# Nanobody variants against Leeia CutA

The target is the divalent-cation tolerance protein CutA from Leeia: MTNSNQIYMVWTNWPEDYDLTSLAHTLLKEKLVACINCFAPVTSYYEWEGRLESAKEIPVLMKTSMDRYPALQAKIIELHPYELPEILAVSTSDGLPAYCQWVENSVANT

The starting binder is a nanobody (VHH): QVQLVESGGGLVQPGRSLRLSCAASGYIDSRYIKAWYRQAPGKQRELVASITSRGRTNYADSVKGRFTISRDNGKNTVYLQMNSLKPEDTAVYYCNVGKGLYWGQGTQVTVSS

The site on CutA includes a strand and loop region around Tyr46, Trp48 and Glu53, a helix end and loop running from Ile77 to Glu83, and a patch formed by Pro15, Asp17 and Tyr18. The nanobody meets it with all three CDR loops. Numbering is sequential along each chain and follows no antibody scheme.

Every structure and outcome here is computed, and none has been measured. Each variant is compared with the parent sequence, the best design up to that point. All mutations are in the nanobody.

Variant 1. Leu101→Ile changes a CDR3 residue that rests against CutA's Pro15, Asp17 and Tyr18. The result is a predicted loss. Isoleucine trades the Asp17 contact for one with Pro81, and the neighboring binder residue, Tyr102, loses its hydrogen bond to Asp17. Hydrogen bonds also shift in the other loops. Branching closer to the backbone may fit this patch less well.

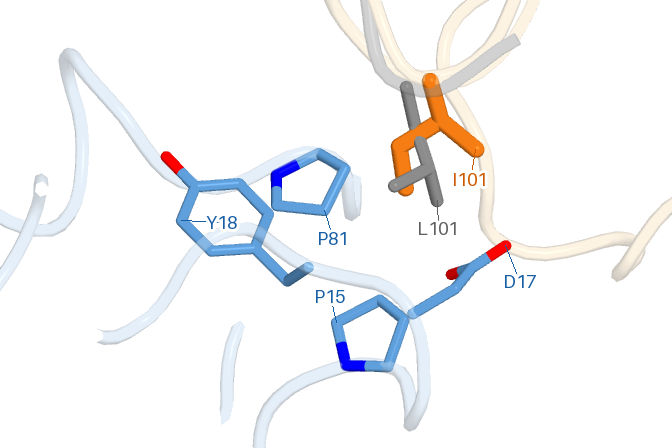
Leu101→Ile beside Pro15, Asp17, Tyr18 and Pro81, with the old side chain gray, the new one orange and target residues blue. Here and below, any dashes link polar atoms that lie close in one sampled model; the description keeps to bonds found in a majority of the models.

Variant 2. Ser30→Thr + Tyr32→Phe alters CDR1, where the serine hydrogen-bonds to target Glu53 and the tyrosine lies against Pro15, Pro81 and Tyr82. Predicted binding is essentially unchanged. Both replacements keep those contacts, although binder Arg54 loses its salt bridge to Glu83. Position 32 seems to work through its ring, with little need for the hydroxyl.

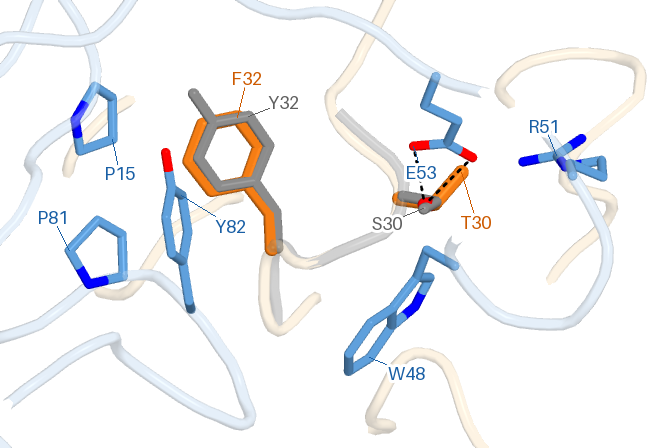
Ser30→Thr + Tyr32→Phe with target Pro15, Glu53, Pro81 and Tyr82.

Variant 3. Gly98→Tyr + Tyr102→His replaces a CDR3 glycine that only grazes target Pro81 and a tyrosine that packs against and hydrogen-bonds to Asp17. The pair is computed to be strongly unfavorable. No reliable binding pose emerges, so new contacts cannot be described. A bulky ring in place of glycine could distort the loop, but the histidine may also be responsible.

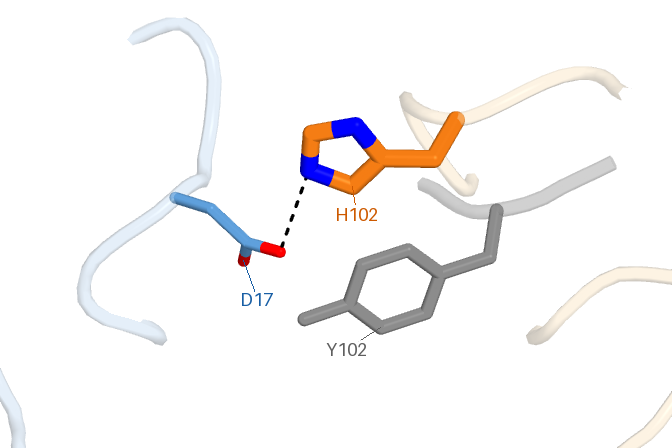
Tyr102→His near target Asp17.

Variant 4. Ser30→Phe + Tyr102→Arg replaces the hydrogen-bond partners of target Glu53 and Asp17, respectively. This gives a predicted loss. Phe30 lies against Trp48, Arg51 and Glu53 without a hydrogen bond, while Arg102 forms a salt bridge to Asp17 but no longer packs against it. Charge pairing may be a poor substitute for the tyrosine ring, or Phe30 may be too large; the pair cannot distinguish these.

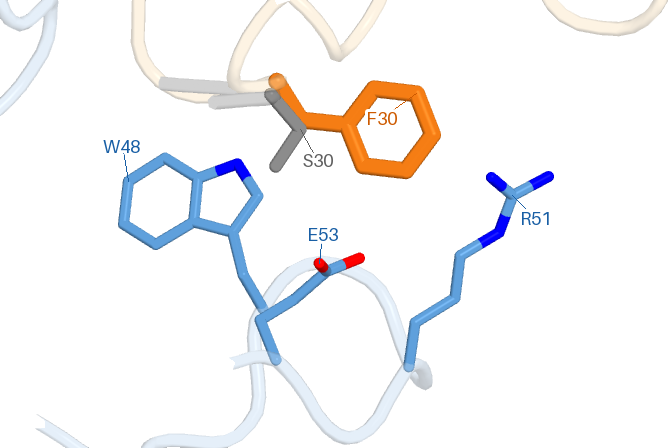
Ser30→Phe with target Trp48, Arg51 and Glu53.

Variant 5. Thr52→Ile removes a CDR2 hydroxyl from a residue that both touches and hydrogen-bonds to target Glu83. The computed effect is neutral. Isoleucine keeps the packing alone, and binder Arg54 loses its salt bridge and backbone hydrogen bond to Glu83. The binder's Ser53 and Arg56 still engage that glutamate, which may cushion the change.

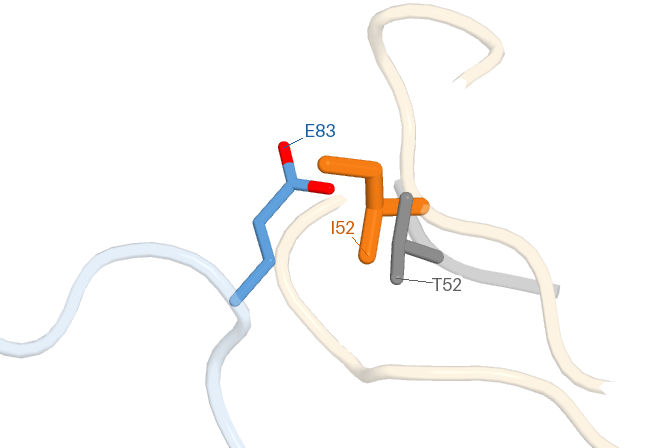
Thr52→Ile beside target Glu83.

Variant 6. Ser30→Gly + Ile33→Tyr changes the serine bonded to target Glu53 and an isoleucine that packs against Tyr82 and Glu83 while pairing its backbone with that of Pro81. Neither a gain nor a loss is predicted. Gly30 hydrogen-bonds through its backbone to Trp48 and Glu53, and Tyr33 keeps only the Pro81 bond. CDR2 gives up some contact with Glu83 and gains some with Glu49. The backbone bonds may compensate for the missing side-chain contacts.

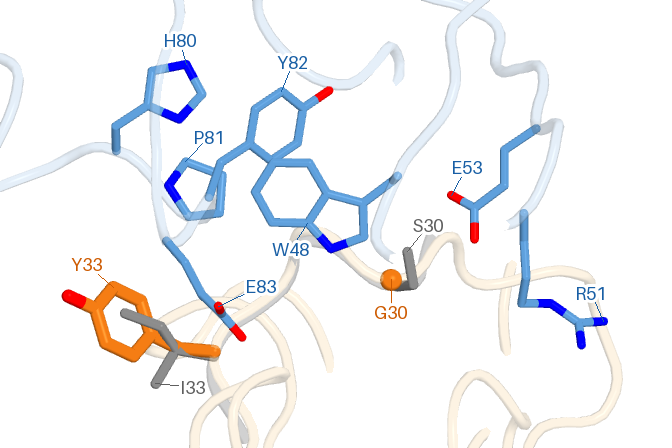
Ser30→Gly + Ile33→Tyr with target Trp48, Glu53, Pro81, Tyr82 and Glu83.

Variant 7. Ser30→Ile puts a hydrocarbon side chain in place of the hydroxyl bonded to target Glu53. The prediction stays about level with the parent sequence. Ile30 sits against Trp48 and Glu53, so the hydrogen bond appears dispensable, at least when packing replaces it.

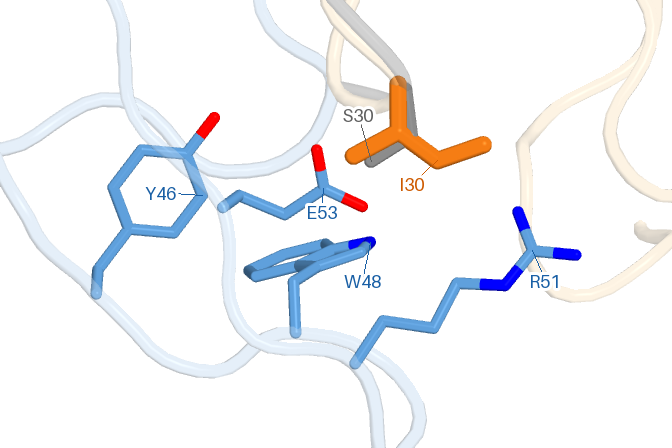
Ser30→Ile with target Trp48 and Glu53.

Variant 8. Ile28→His changes a CDR1 residue that has no consistent contact with CutA. The outcome is a predicted gain, and this variant becomes the parent sequence. His28 makes no consistent contact either, but binder Asp29 now touches target Ala55, and the backbone of binder Ser30 hydrogen-bonds to Glu53. The effect is probably indirect, through the way the loop sits.

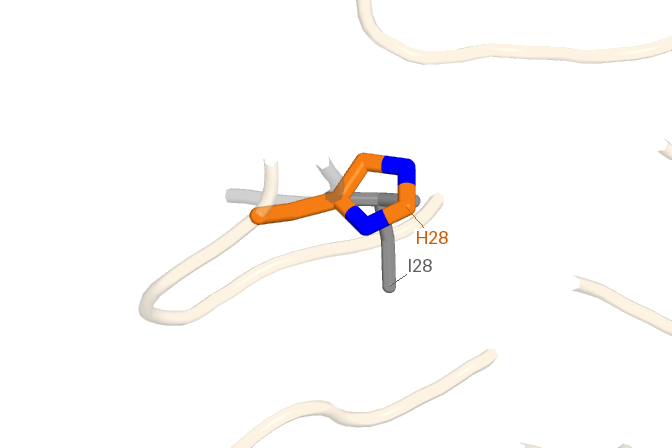
Ile28→His, with no target residue close enough to be drawn.

Variant 9. Lys99→His replaces a CDR3 lysine that lies against target His80 and hydrogen-bonds to the backbone of Ile77, Glu78 and His80. The mutation is computed to be unfavorable. Histidine keeps the Glu78 and His80 contacts but misses Ile77, and binder Asp29 leaves Ala55. Exposed carbonyls at the end of a helix attract positive charge, which likely suits lysine better than the shorter, mostly neutral histidine.

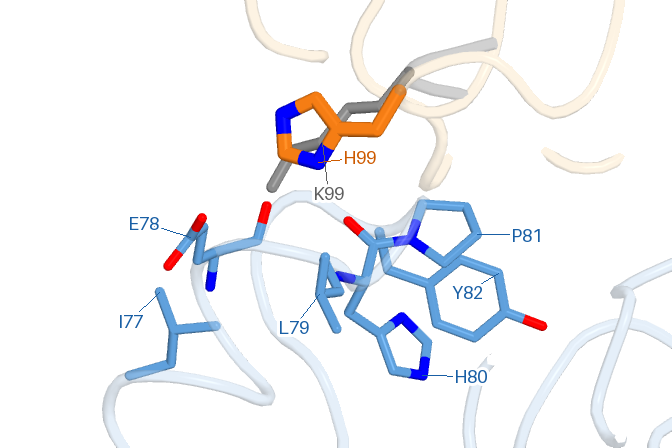
Lys99→His beside target Ile77, Glu78 and His80.

Variant 10. Arg54→Ser shortens a CDR2 residue that packs against target Glu83 and hydrogen-bonds to it through the backbone. Predicted binding holds steady. Ser54 keeps the backbone bond, adds another to Glu49 and offers its hydroxyl to Glu83. A small hydrogen-bond donor apparently serves as well as a positive charge here.

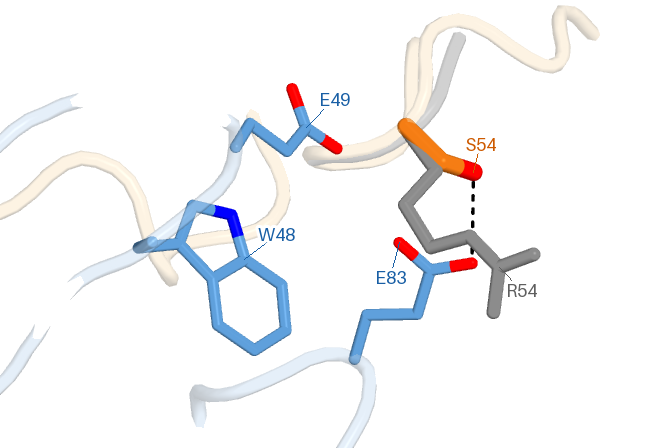
Arg54→Ser with target Trp48, Glu49 and Glu83.

Variant 11. Lys99→Arg + Gly100→Asp changes the lysine bonded to the backbone of target Ile77, Glu78 and His80, along with a glycine that has no stable target contact. The pair is computed to be neutral. Arg99 keeps those hydrogen bonds and packs against Glu78 and Leu79, while Asp100 finds no lasting partner. Retaining a long, positive side chain at 99 plausibly preserves the interaction.

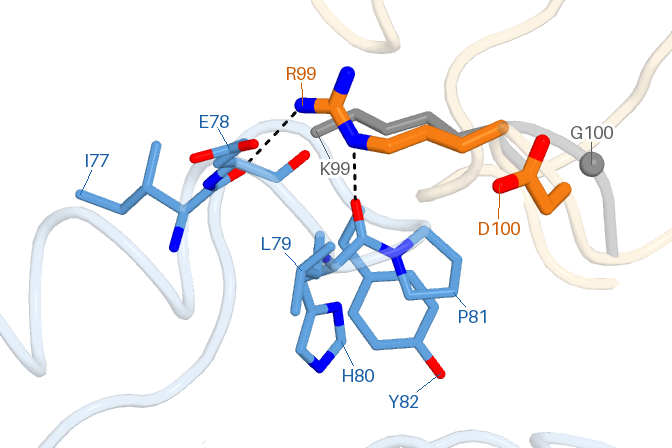
Lys99→Arg + Gly100→Asp near target Ile77, Glu78, Leu79 and His80.

Variant 12. Tyr27→Ile + Lys99→Arg combines a change at a CDR1 tyrosine lacking any regular target contact with replacement of the lysine at CutA's helix end. No clear difference is predicted. Ile27 also stays off the target, and Arg99 bonds only to the His80 backbone. Charge may therefore matter more at 99 than the exact set of hydrogen bonds.

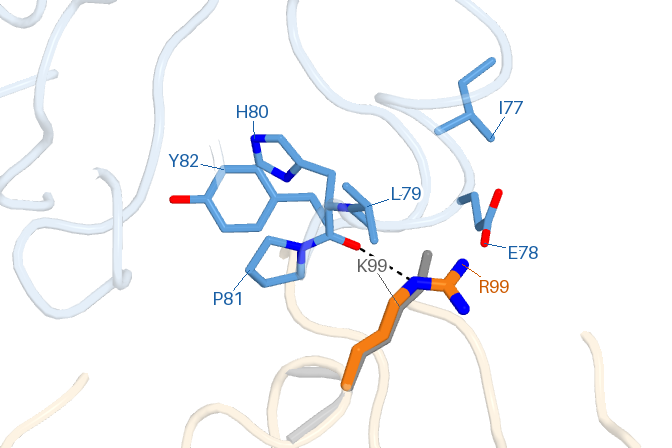
Lys99→Arg near target Ile77, Glu78 and His80.

Variant 13. Asp29→Tyr + Ile33→Glu replaces an aspartate that touches target Ala55 and sits near the like-charged Glu53, and the isoleucine that contacts Pro81, Tyr82 and Glu83. A loss is predicted. Tyr29 has no persistent contact. Glu33 makes a backbone hydrogen bond to Glu83 but gives up the Pro81 bond and the packing, and binder residues 30, 53 and 54 each lose a contact. Placing an acid beside Glu83 is a plausible cause, though neither mutation is tested alone.

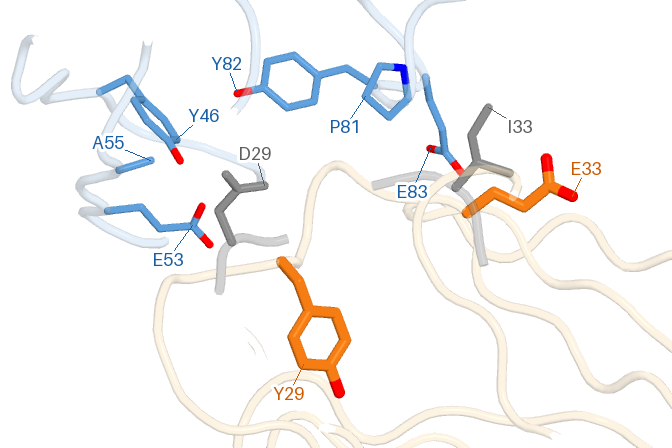
Asp29→Tyr + Ile33→Glu with target Glu53, Ala55, Pro81, Tyr82 and Glu83.

Variant 14. Lys99→Arg, on its own, replaces the lysine bonded to the backbone of target Ile77, Glu78 and His80. It is computed to make little difference. Arginine retains only the His80 bond, while binder Asp29 leaves Ala55 and binder Arg31 loses its backbone bond to Glu83. Histidine kept more of the hydrogen bonds yet fared worse, which again points to charge or reach.

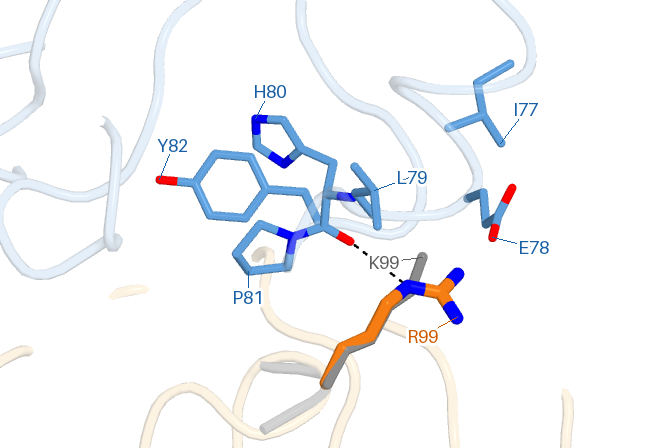
Lys99→Arg with target Ile77, Glu78, Leu79 and His80.

Variant 15. Gly100→Glu adds an acidic side chain at a CDR3 position with no consistent target contact. The prediction is comparable to that for the parent sequence. Glu100 does not engage CutA, and binder Asp29 loses its Ala55 contact. As with aspartate, the side chain probably faces solvent.

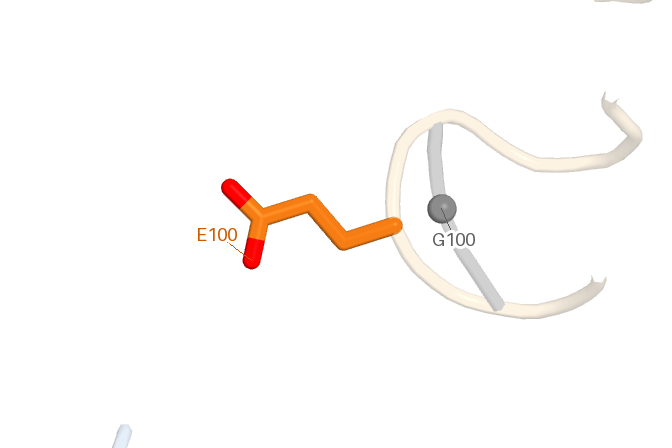
Gly100→Glu, with no target residue within drawing range.

Variant 16. Tyr27→Ile + Asp29→Phe replaces the non-contacting CDR1 tyrosine and the aspartate next to target Ala55 and Glu53. The pair is computed to be favorable and becomes the parent sequence. Neither new residue contacts CutA consistently. However, binder His28 now packs against Glu53 and framework Arg71 forms a salt bridge to Glu49, while Ser30 loses its backbone bond to Glu53. Removing a negative charge near Glu53 may help, as may a reshaped loop. Variant 13 also removed that charge, but introduced another at 33. Neither mutation here is isolated, so the credit belongs to the pair.

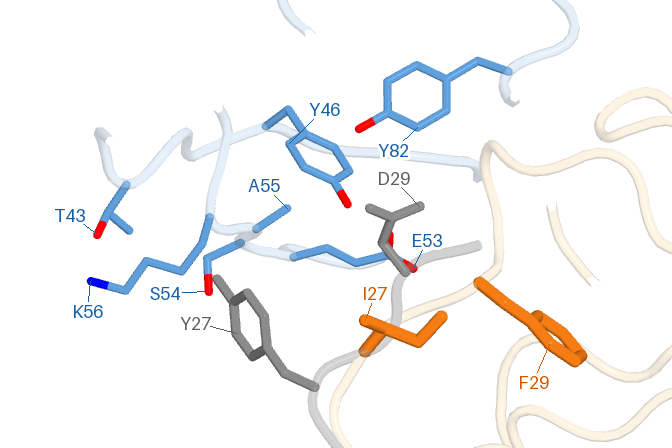
Tyr27→Ile + Asp29→Phe near target Tyr46, Glu53 and Ala55.

The best design is variant 16, which carries Tyr27→Ile + Ile28→His + Asp29→Phe. It shows a large predicted gain over the start and has a confidently modelled interface.

Its sequence is: QVQLVESGGGLVQPGRSLRLSCAASGIHFSRYIKAWYRQAPGKQRELVASITSRGRTNYADSVKGRFTISRDNGKNTVYLQMNSLKPEDTAVYYCNVGKGLYWGQGTQVTVSS

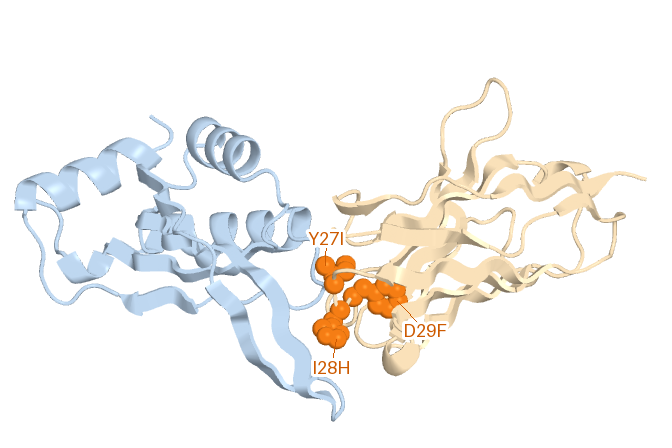
The final complex, with CutA pale blue, the nanobody pale orange and the side chains that differ from the start shown as orange spheres.

Against this site, the predictions favor a CDR1 built around Arg31, which packs against CutA's Tyr46, Trp48 and Tyr82 and forms a salt bridge to Glu57, although no variant tests its replacement. Next to it they favor an aromatic ring at 32 against target Pro15, Pro81 and Tyr82, and an uncharged residue at 33 whose backbone pairs with Pro81. CDR2 surrounds target Glu83 with hydroxyls and positive charges, and tolerates changing either 52 or 54. In CDR3, the predictions favor lysine or arginine at 99 for the helix end, and leucine at 101 with tyrosine at 102 for the patch around Asp17.

The predicted gains come from the edge of the interface, with Ile27, His28 and Phe29 apparently acting largely through their surroundings. Positions 30 and 100 tolerate several substitutions without benefit. The predictions argue against histidine at 99 and isoleucine at 101. On the weaker evidence of paired mutations, they also discourage an acid at 33, a bulky residue at 98, phenylalanine at 30 and replacing Tyr102.